Side-chain swaps in a nanobody against a Leptospira tetratricopeptide repeat protein

Target sequence: MFRIAEEAYKDRRFYKAAESLRNFLVLYPGNSKKNRVLSLLKDCFLKLDRPEKALEVSLDLYKMEPTGEFGLESYLEAGRLLAKMGEIDQAKQIFSSICRQSYSRAMAEKAALEFSGIDLLSDGEESSPEGESCREK

Starting nanobody: EVQLVESGGGLVQPGGSLRLSCTASGMISSDNAMGWYRQAPGNQRELAATITSEGNINYADSVKGRFTISRDKNTVYLQMNSLKPEDTAVYYCHLAEIPSLLDPQFYWGQGTQVTVSS

This is the structural model for those sequences.
């Protein structure tokens, strides 16, 4: 079943791939491939220009591993999607959350850059010191 | 409010076993992850094992096959087998509580020392 979805994705049949992946999640809710299924489902929704659905999937991926690097990457992506959708305060909240987590310096640095980029556009001047507002909490 | 009570550390010879336990008390959201992080002297705290409320398990590569995490509601257990000197660290119980995906809350235990020495 998962292979069918991968082949549909490779054939650029993203709607069919997403449908197959959703069916897999319903039939096998505890399967060890769940993170790979959700990752591919997220990519399908991005290709289908459905950022709101990709956001939902990114948050589900985060929930599976909220303190690990895989989950934090998904959470960072959720913040980026929210920013693209104009939800700036929510995007900043996500980036701040990642920045405060000391488990991954690389992820905290990525989140601080994303936070600063959004804040810079809001005022056009010294919006905040690098990373300091991001870790404020 | 939320409190983590951990136990089970100690001194053990290489090849030995220890079992850690941690109980989370208080009001805990249904969406959460519990687990164990460890910190050797001079190093950063790193993941050892986590398990979500839905049963999703994640292990560090360095402990996979030797450590087993399990969970009974708000109590998490870490069975550590085939212990090596490099497993020597303070082991911290961790709770990631996700009442809202925009406002996760993180809690840490006091830590329990595990020492693997001949």
């Amino acid at each position: 079943m998962f292979r069918i979805a991968e082949e549909a994705y490779k054939d650029r049949r993203f709607y069919k791939a997403a449908e197959s992946l959703r069916n897999f999640l319903v039939l096998y809710p505890g399967n060890s491939k769940k993170n790979r299924v959700l990752s591919l489902l997220k990519d399908c929704f991005l290709k289908l220009d459905r950022p709101e659905k990709a956001l939902e999937v990114s948050l589900d991926l985060y929930k599976m591993e909220p303190t690990g690097e895989f989950g934090l990457e998904s959470y960072l992506e959720a913040g980026r999607l929210l920013a693209k959708m104009g939800e700036i305060d929510q995007a900043k909240q996500i980036f701040s959350s990642i920045c405060r987590q000391s488990y991954s310096r690389a992820m905290a640095e990525k989140a601080a850059l994303e936070f600063s980029g959004i804040d810079l556009l809001s005022d056009g001047e010294e919006s905040s010191p690098e990373g300091e507002s991001c870790r404020e909490k | 409010e939320v409190q983590l009570v951990e136990s089970g550390g100690g001194l053990v010879q290489p090849g030995g076993s220890l079992r850690l336990s941690c109980t989370a008390s208080g009001m805990i959201s249904s969406d959460n992850a519990m687990g164990w992080y460890r910190q050797a002297p001079g190093n950063q705290r790193e993941l050892a094992a986590t398990i979500t409320s839905e049963g999703n398990i994640n292990y560090a590569d360095s402990v996979k096959g030797r450590f087993t995490i399990s969970r009974d509601k708000n109590t998490v257990y870490l069975q550590m087998n085939s212990l090596k000197p490099e497993d020597t660290a303070v082991y911290y119980c961790h709770l990631a509580e996700i009442p809202s995906l925009l406002d996760p809350q993180f809690y840490w235990g006091q830590g329990t020392q595990v020492t693997v020495s001949s």

The site on this Leptospira tetratricopeptide repeat protein combined helices and loops. The nanobody's CDR1 and CDR2 met the target stretch from Lys63 to Pro66, while CDR3 reached across to the helical target residues Leu59, Tyr75, Gln90 and Ile94. Framework residues lay against target Thr67 and Tyr103. Numbering is sequential along each chain, without an antibody scheme, and all swaps are in the nanobody. Every structure and binding outcome here was computed, and none was measured.

1. Ile98Val/Pro104Ile, both in CDR3, was predicted to diminish binding relative to the starting design, the first baseline. Ile98 had packed against target Lys63 and Pro66, while Pro104 only grazed target Tyr62, Tyr75 and Ser97. The variant could not be placed reliably. Valine shortens the hydrophobic reach and removing proline frees the backbone, so either swap could have contributed.

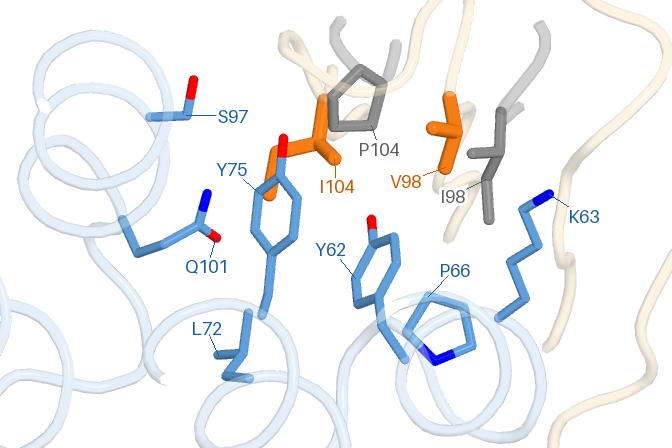
Ile98Val/Pro104Ile near target Tyr62, Lys63, Pro66, Tyr75 and Ser97, with old side chains gray, new ones orange and target residues blue. Throughout, dashed lines are the polar contacts of just the one model drawn; only those that persist from model to model count as bonds in the text.

2. Ala96Val/Leu101Thr, again in CDR3, was predicted to boost binding greatly and became the baseline. Thr101 kept leucine's packing on target Leu59 and Lys63 and its backbone hydrogen bond to target Tyr75, but left target Tyr62. Ala96 had rested on target Pro66, whereas Val96 lightly brushed it and its neighbors. Nanobody Pro104 settled onto target Ser97, and nanobody Thr52 left target Met64. These contacts hardly explain so large a gain; perhaps the β-branched residues steadied the loop.

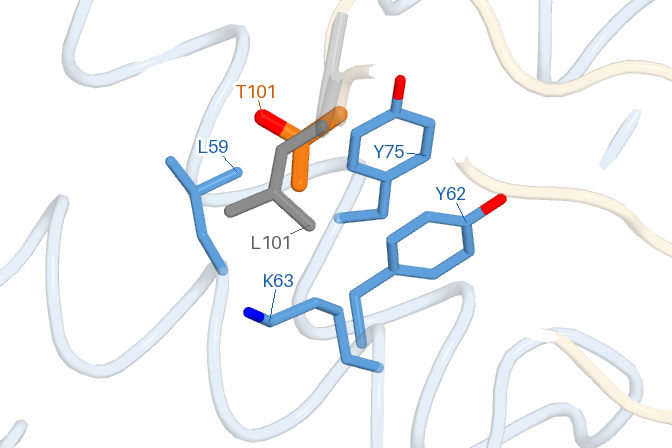
Leu101Thr beside target Leu59, Tyr62, Lys63 and Tyr75.

3. Val96Tyr/Leu102Ile/Pro104Met ranked far lower than the new baseline. Leu102 had packed on target Gln90 and Ile94, with a backbone hydrogen bond to target Gln93. No dependable pose emerged. Tyrosine may have been too large for position 96, but the swaps also reshaped the side chain at 102 and removed the proline lying on target Ser97.

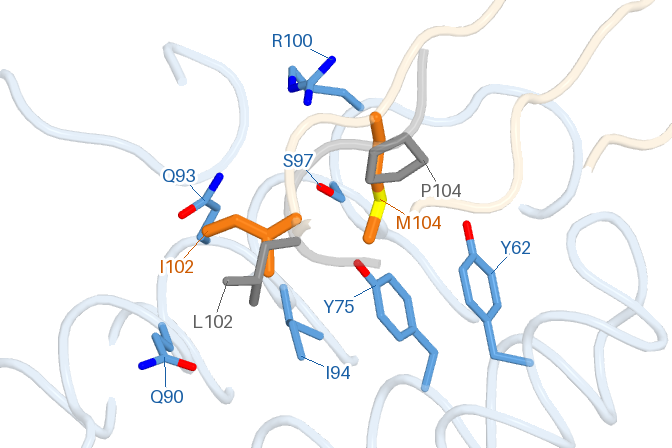
Leu102Ile/Pro104Met overlaid on the earlier pose, near target Gln90, Gln93, Ile94 and Ser97.

4. Asp31Tyr/Asn58His, in CDR1 and CDR2, was expected to be a weaker binder. Asp31 had formed a salt bridge with target Lys63, against which the tyrosine simply packed. Asn58 had just skimmed target Gly68, and histidine instead lay against target Glu65. The new packing brought no net predicted benefit, though the contacts did not show which swap was costly.

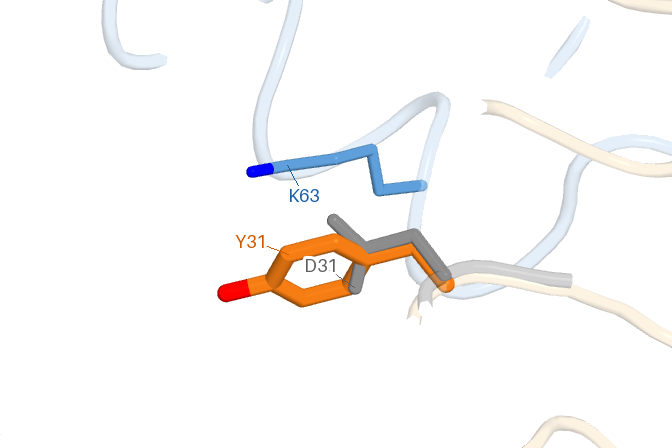
Asp31Tyr next to target Lys63.

5. With Asn56Asp/Val96Ser/Phe106Pro, predicted binding was sharply reduced. In CDR2, Asn56 had made only glancing contact with target Met64; in CDR3, Phe106 had packed on target Gln101 and Tyr103. The variant's placement was uncertain. Plausibly, losing the aromatic ring and the valine removed useful nonpolar surface, while aspartate brought a like charge near target Glu65.

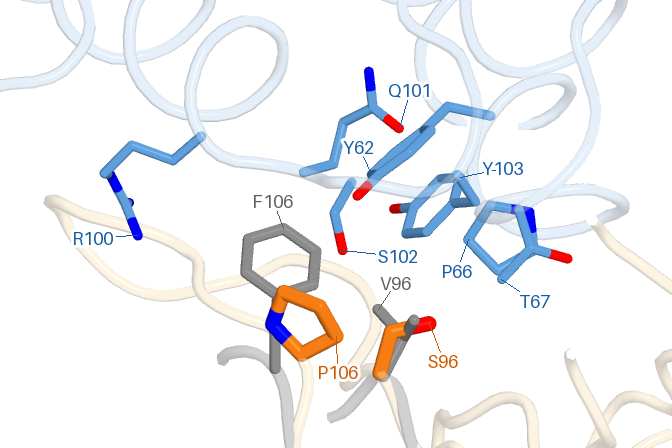
Val96Ser/Phe106Pro overlaid on the earlier pose, near target Pro66, Thr67, Gln101 and Tyr103.

6. Ile98Thr/Pro104Asp was predicted to be strongly deleterious. Both swaps put polar groups where nonpolar CDR3 side chains had met the target, Ile98 at target Lys63 and Pro66, and Pro104 at target Ser97. Shielding such groups from water is costly without a bonding partner, although no reliable pose was available to support that explanation.

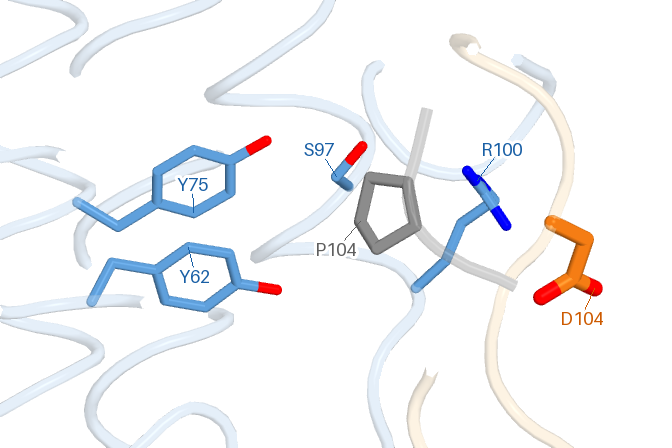
Pro104Asp overlaid on the earlier pose, near target Tyr62, Tyr75, Ser97 and Arg100.

7. Thr50Gly/Asn56Glu/Asn58Asp, all in CDR2, ranked much lower. Thr50 had packed against and hydrogen bonded to target Thr67, whereas both asparagines were peripheral. The complex was left poorly defined. Glycine cannot supply threonine's side-chain contacts, and the added carboxylates may have been repelled by target Glu65.

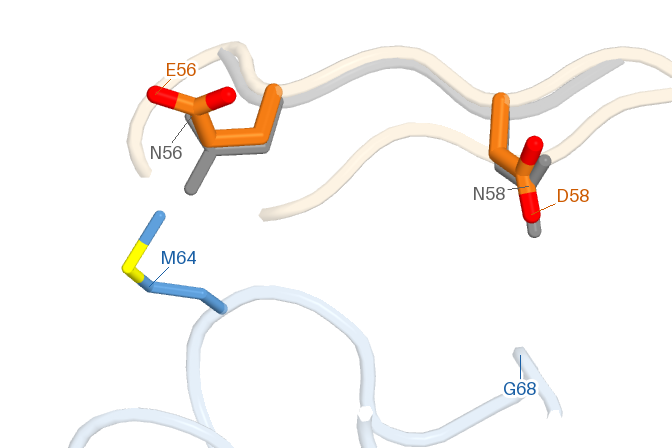
Asn56Glu/Asn58Asp overlaid on the earlier pose, near target Met64 and Gly68.

8. Asp31Ile/Glu54Gly/Ser100Asn, spanning the three CDRs, was expected to be a stronger binder and was carried forward as the baseline. Glu54 had made no lasting contact, but Gly54 formed a backbone-to-backbone hydrogen bond with target Met64. Nanobody Thr52 gained hydrogen bonds to the target's Met64 backbone and Glu65, and nanobody Asn32 bonded to the backbone of target Lys63. Ile31 gave up the salt bridge, which was therefore dispensable here, and neither it nor Asn100 held a steady contact. Nanobody Tyr37 lost its bond to target Thr67, and Pro104 eased off target Ser97. Glycine probably let CDR2 approach the target backbone more closely, but that swap was not tested alone.

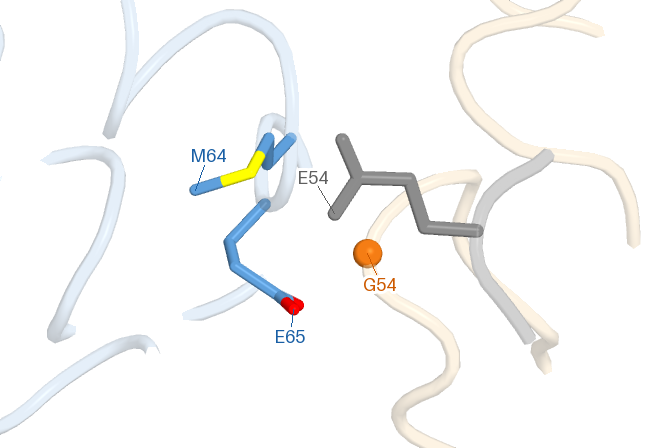
Glu54Gly beside target Met64 and Glu65, with the two designs overlaid.

9. Asn56Ile/Pro104Phe/Phe106Trp was predicted to diminish binding severely. In this baseline, Asn56 packed on target Glu65 and hydrogen bonded to it, a bond that isoleucine's side chain cannot make. Larger rings at 104 and 106 may also have crowded CDR3, where Phe106 already lay against target Tyr103. Without a trustworthy pose, these effects could not be separated.

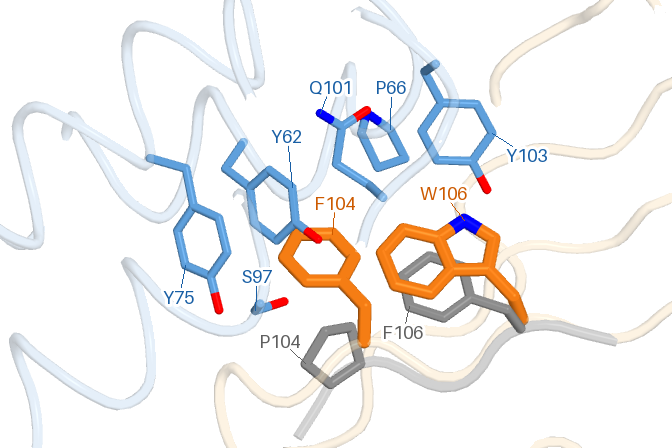
Pro104Phe/Phe106Trp overlaid on the earlier pose, near target Tyr62, Tyr75, Ser97 and Tyr103.

10. For Gly54Asp/Ile98Phe/Thr101Leu, predicted binding was greatly reduced. The pose shifted, Asp54 lacked glycine's bond to target Met64, and nanobody Thr52 lost its bonds to target Met64 and Glu65. Phe98 still met target Tyr62 and Lys63, but both it and nanobody Ala33 came off target Pro66. Leu101 reproduced threonine's contacts. Renewed framework contacts, from Tyr37 to target Thr67 and Trp108 to target Tyr103, apparently could not compensate.

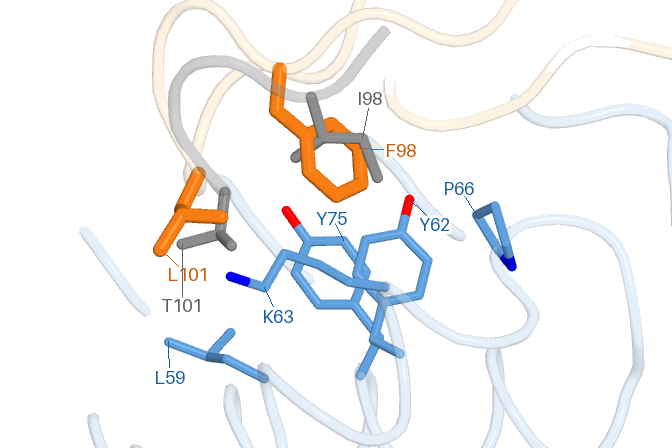
Ile98Phe/Thr101Leu among target Leu59, Tyr62, Lys63, Pro66 and Tyr75.

11. Val96Leu/Leu102Gln/Pro104Leu was expected to be a much weaker binder. Val96 had by now packed onto target Pro66, and Leu102 lay across target Gln90, Gln93 and Ile94. No convincing arrangement was found for the variant. Glutamine is a poorer hydrophobic partner for that helix face, and the new leucines may have disturbed the loop's shape.

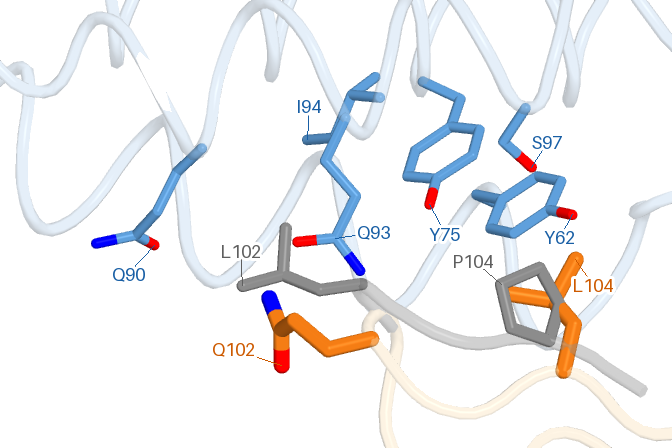
Leu102Gln/Pro104Leu near target Tyr75, Gln90, Gln93, Ile94 and Ser97.

12. Asn32Gly/Ile98Thr ranked far below the baseline. CDR1's Asn32 had bonded to the backbone of target Lys63 and packed on target Pro66, which Ile98 also covered. The binding mode became uncertain, perhaps because both swaps stripped side-chain surface from the same patch.

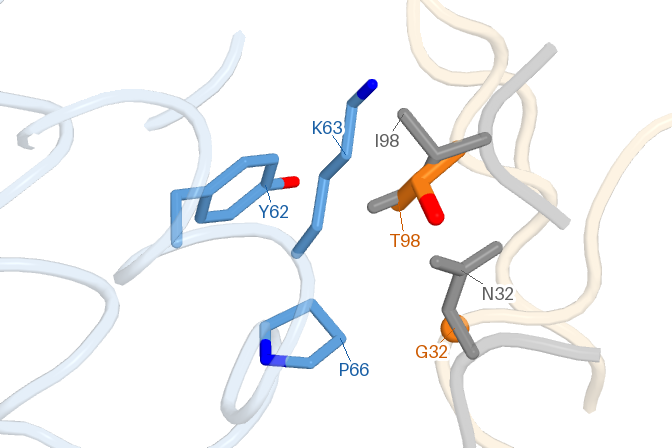
Asn32Gly/Ile98Thr around target Tyr62, Lys63 and Pro66.

13. Gly54Tyr/Asn56Tyr/Leu102Pro was predicted to be highly deleterious. In a displaced pose, Tyr54 packed on target Met64 instead of bonding to its backbone, and Tyr56 scarcely reached target Glu65. Nanobody Thr52 and Ser53 lost their hydrogen bonds to target Glu65 and Lys63, respectively. Pro102 abandoned the target's Gln90–Ile94 surface for a backbone bond to target Tyr75. Nanobody Pro104 packed on that tyrosine, while Thr101 left target Leu59. Both CDR2 and CDR3 thus seemed to have lost their fit.

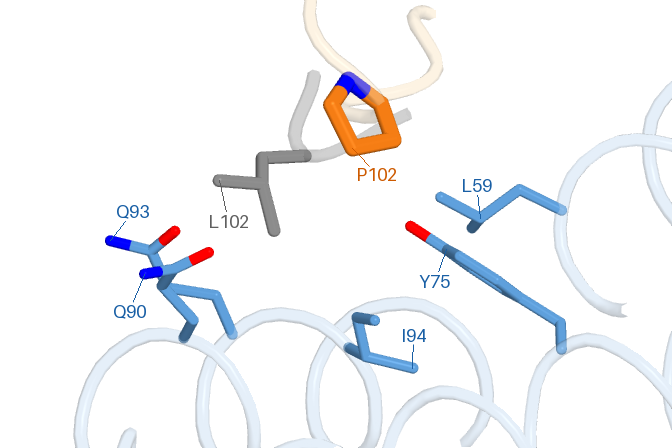
Leu102Pro near target Leu59, Tyr75, Gln90, Gln93 and Ile94.

14. Thr50Ala/Asn56Gly/Pro104Ala was predicted to weaken binding substantially. Thr50 and Pro104 had only light contacts in this baseline, so the clearest direct loss was Asn56's side chain at target Glu65. The variant had no well-defined pose, and greater flexibility in both loops may have added to the cost.

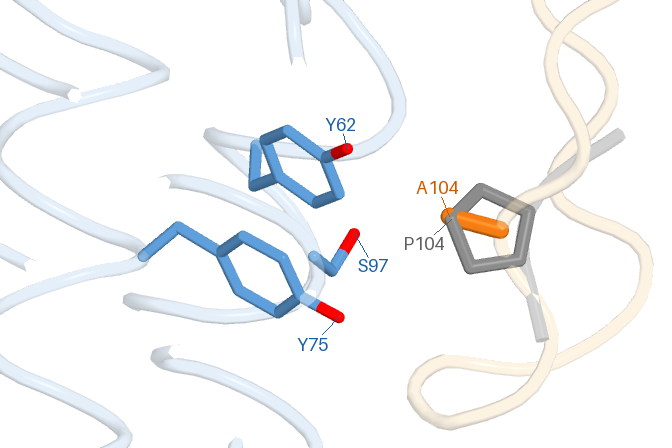
Pro104Ala near target Tyr62, Tyr75 and Ser97.

15. Gly54Asp/Ile98Phe ranked far lower. It repeated trial 10 with Thr101 retained, so the return to leucine was not needed for a large predicted loss. This time no reliable pose formed. Aspartate may have hindered CDR2's approach to target Met64, and phenylalanine may have fitted poorly over target Pro66, but their shares remained unresolved.

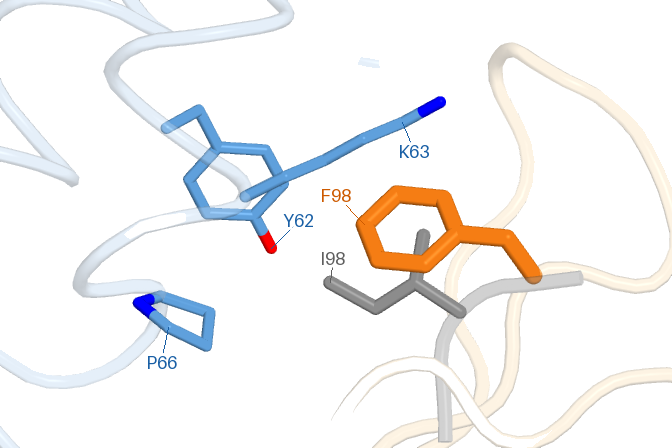
Ile98Phe beside target Tyr62, Lys63 and Pro66.

The best design overall came from trial 8 and carried Asp31Ile/Glu54Gly/Ala96Val/Ser100Asn/Leu101Thr. Its predicted binding was greatly improved over the start, although its interface was modelled with only moderate confidence.

Final nanobody: EVQLVESGGGLVQPGGSLRLSCTASGMISSINAMGWYRQAPGNQRELAATITSGGNINYADSVKGRFTISRDKNTVYLQMNSLKPEDTAVYYCHLVEIPNTLDPQFYWGQGTQVTVSS

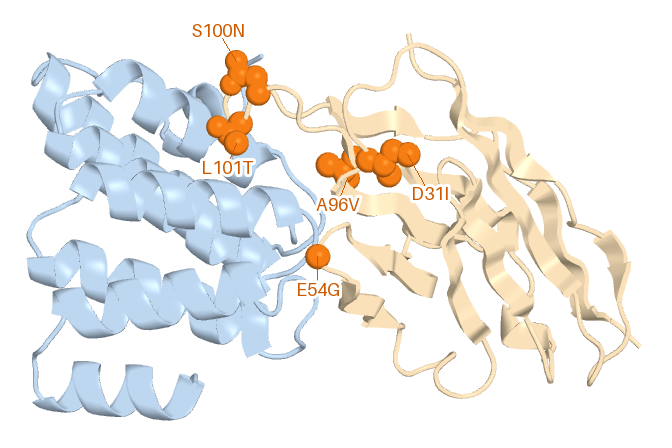
The whole final complex, with the target pale blue, the nanobody pale orange and side chains that differ from the start as orange spheres.

Since swaps always came in groups, the preferences at single positions are inferences. Along the target's Lys63–Glu65 stretch, the predictions favor small, uncharged hydrogen-bonding residues: nanobody Asn32, Thr52, Ser53 and Asn56, with glycine at 54. Over target Pro66 they favor compact nonpolar side chains, namely nanobody Ala33, Val96 and Ile98. Further along CDR3, they favor Thr101 against target Leu59 and Lys63, and Leu102 against target Gln90, Gln93 and Ile94. Nanobody Tyr37, His94 and Phe106 supply rings to pack on target Tyr103.

The predictions argue against adding acidic or bulky side chains to CDR2 near target Met64 and Glu65, and against replacing Ile98 or Leu102. They also favor keeping Pro104, perhaps for loop shape: its contacts were light, yet every variant without it ranked lower.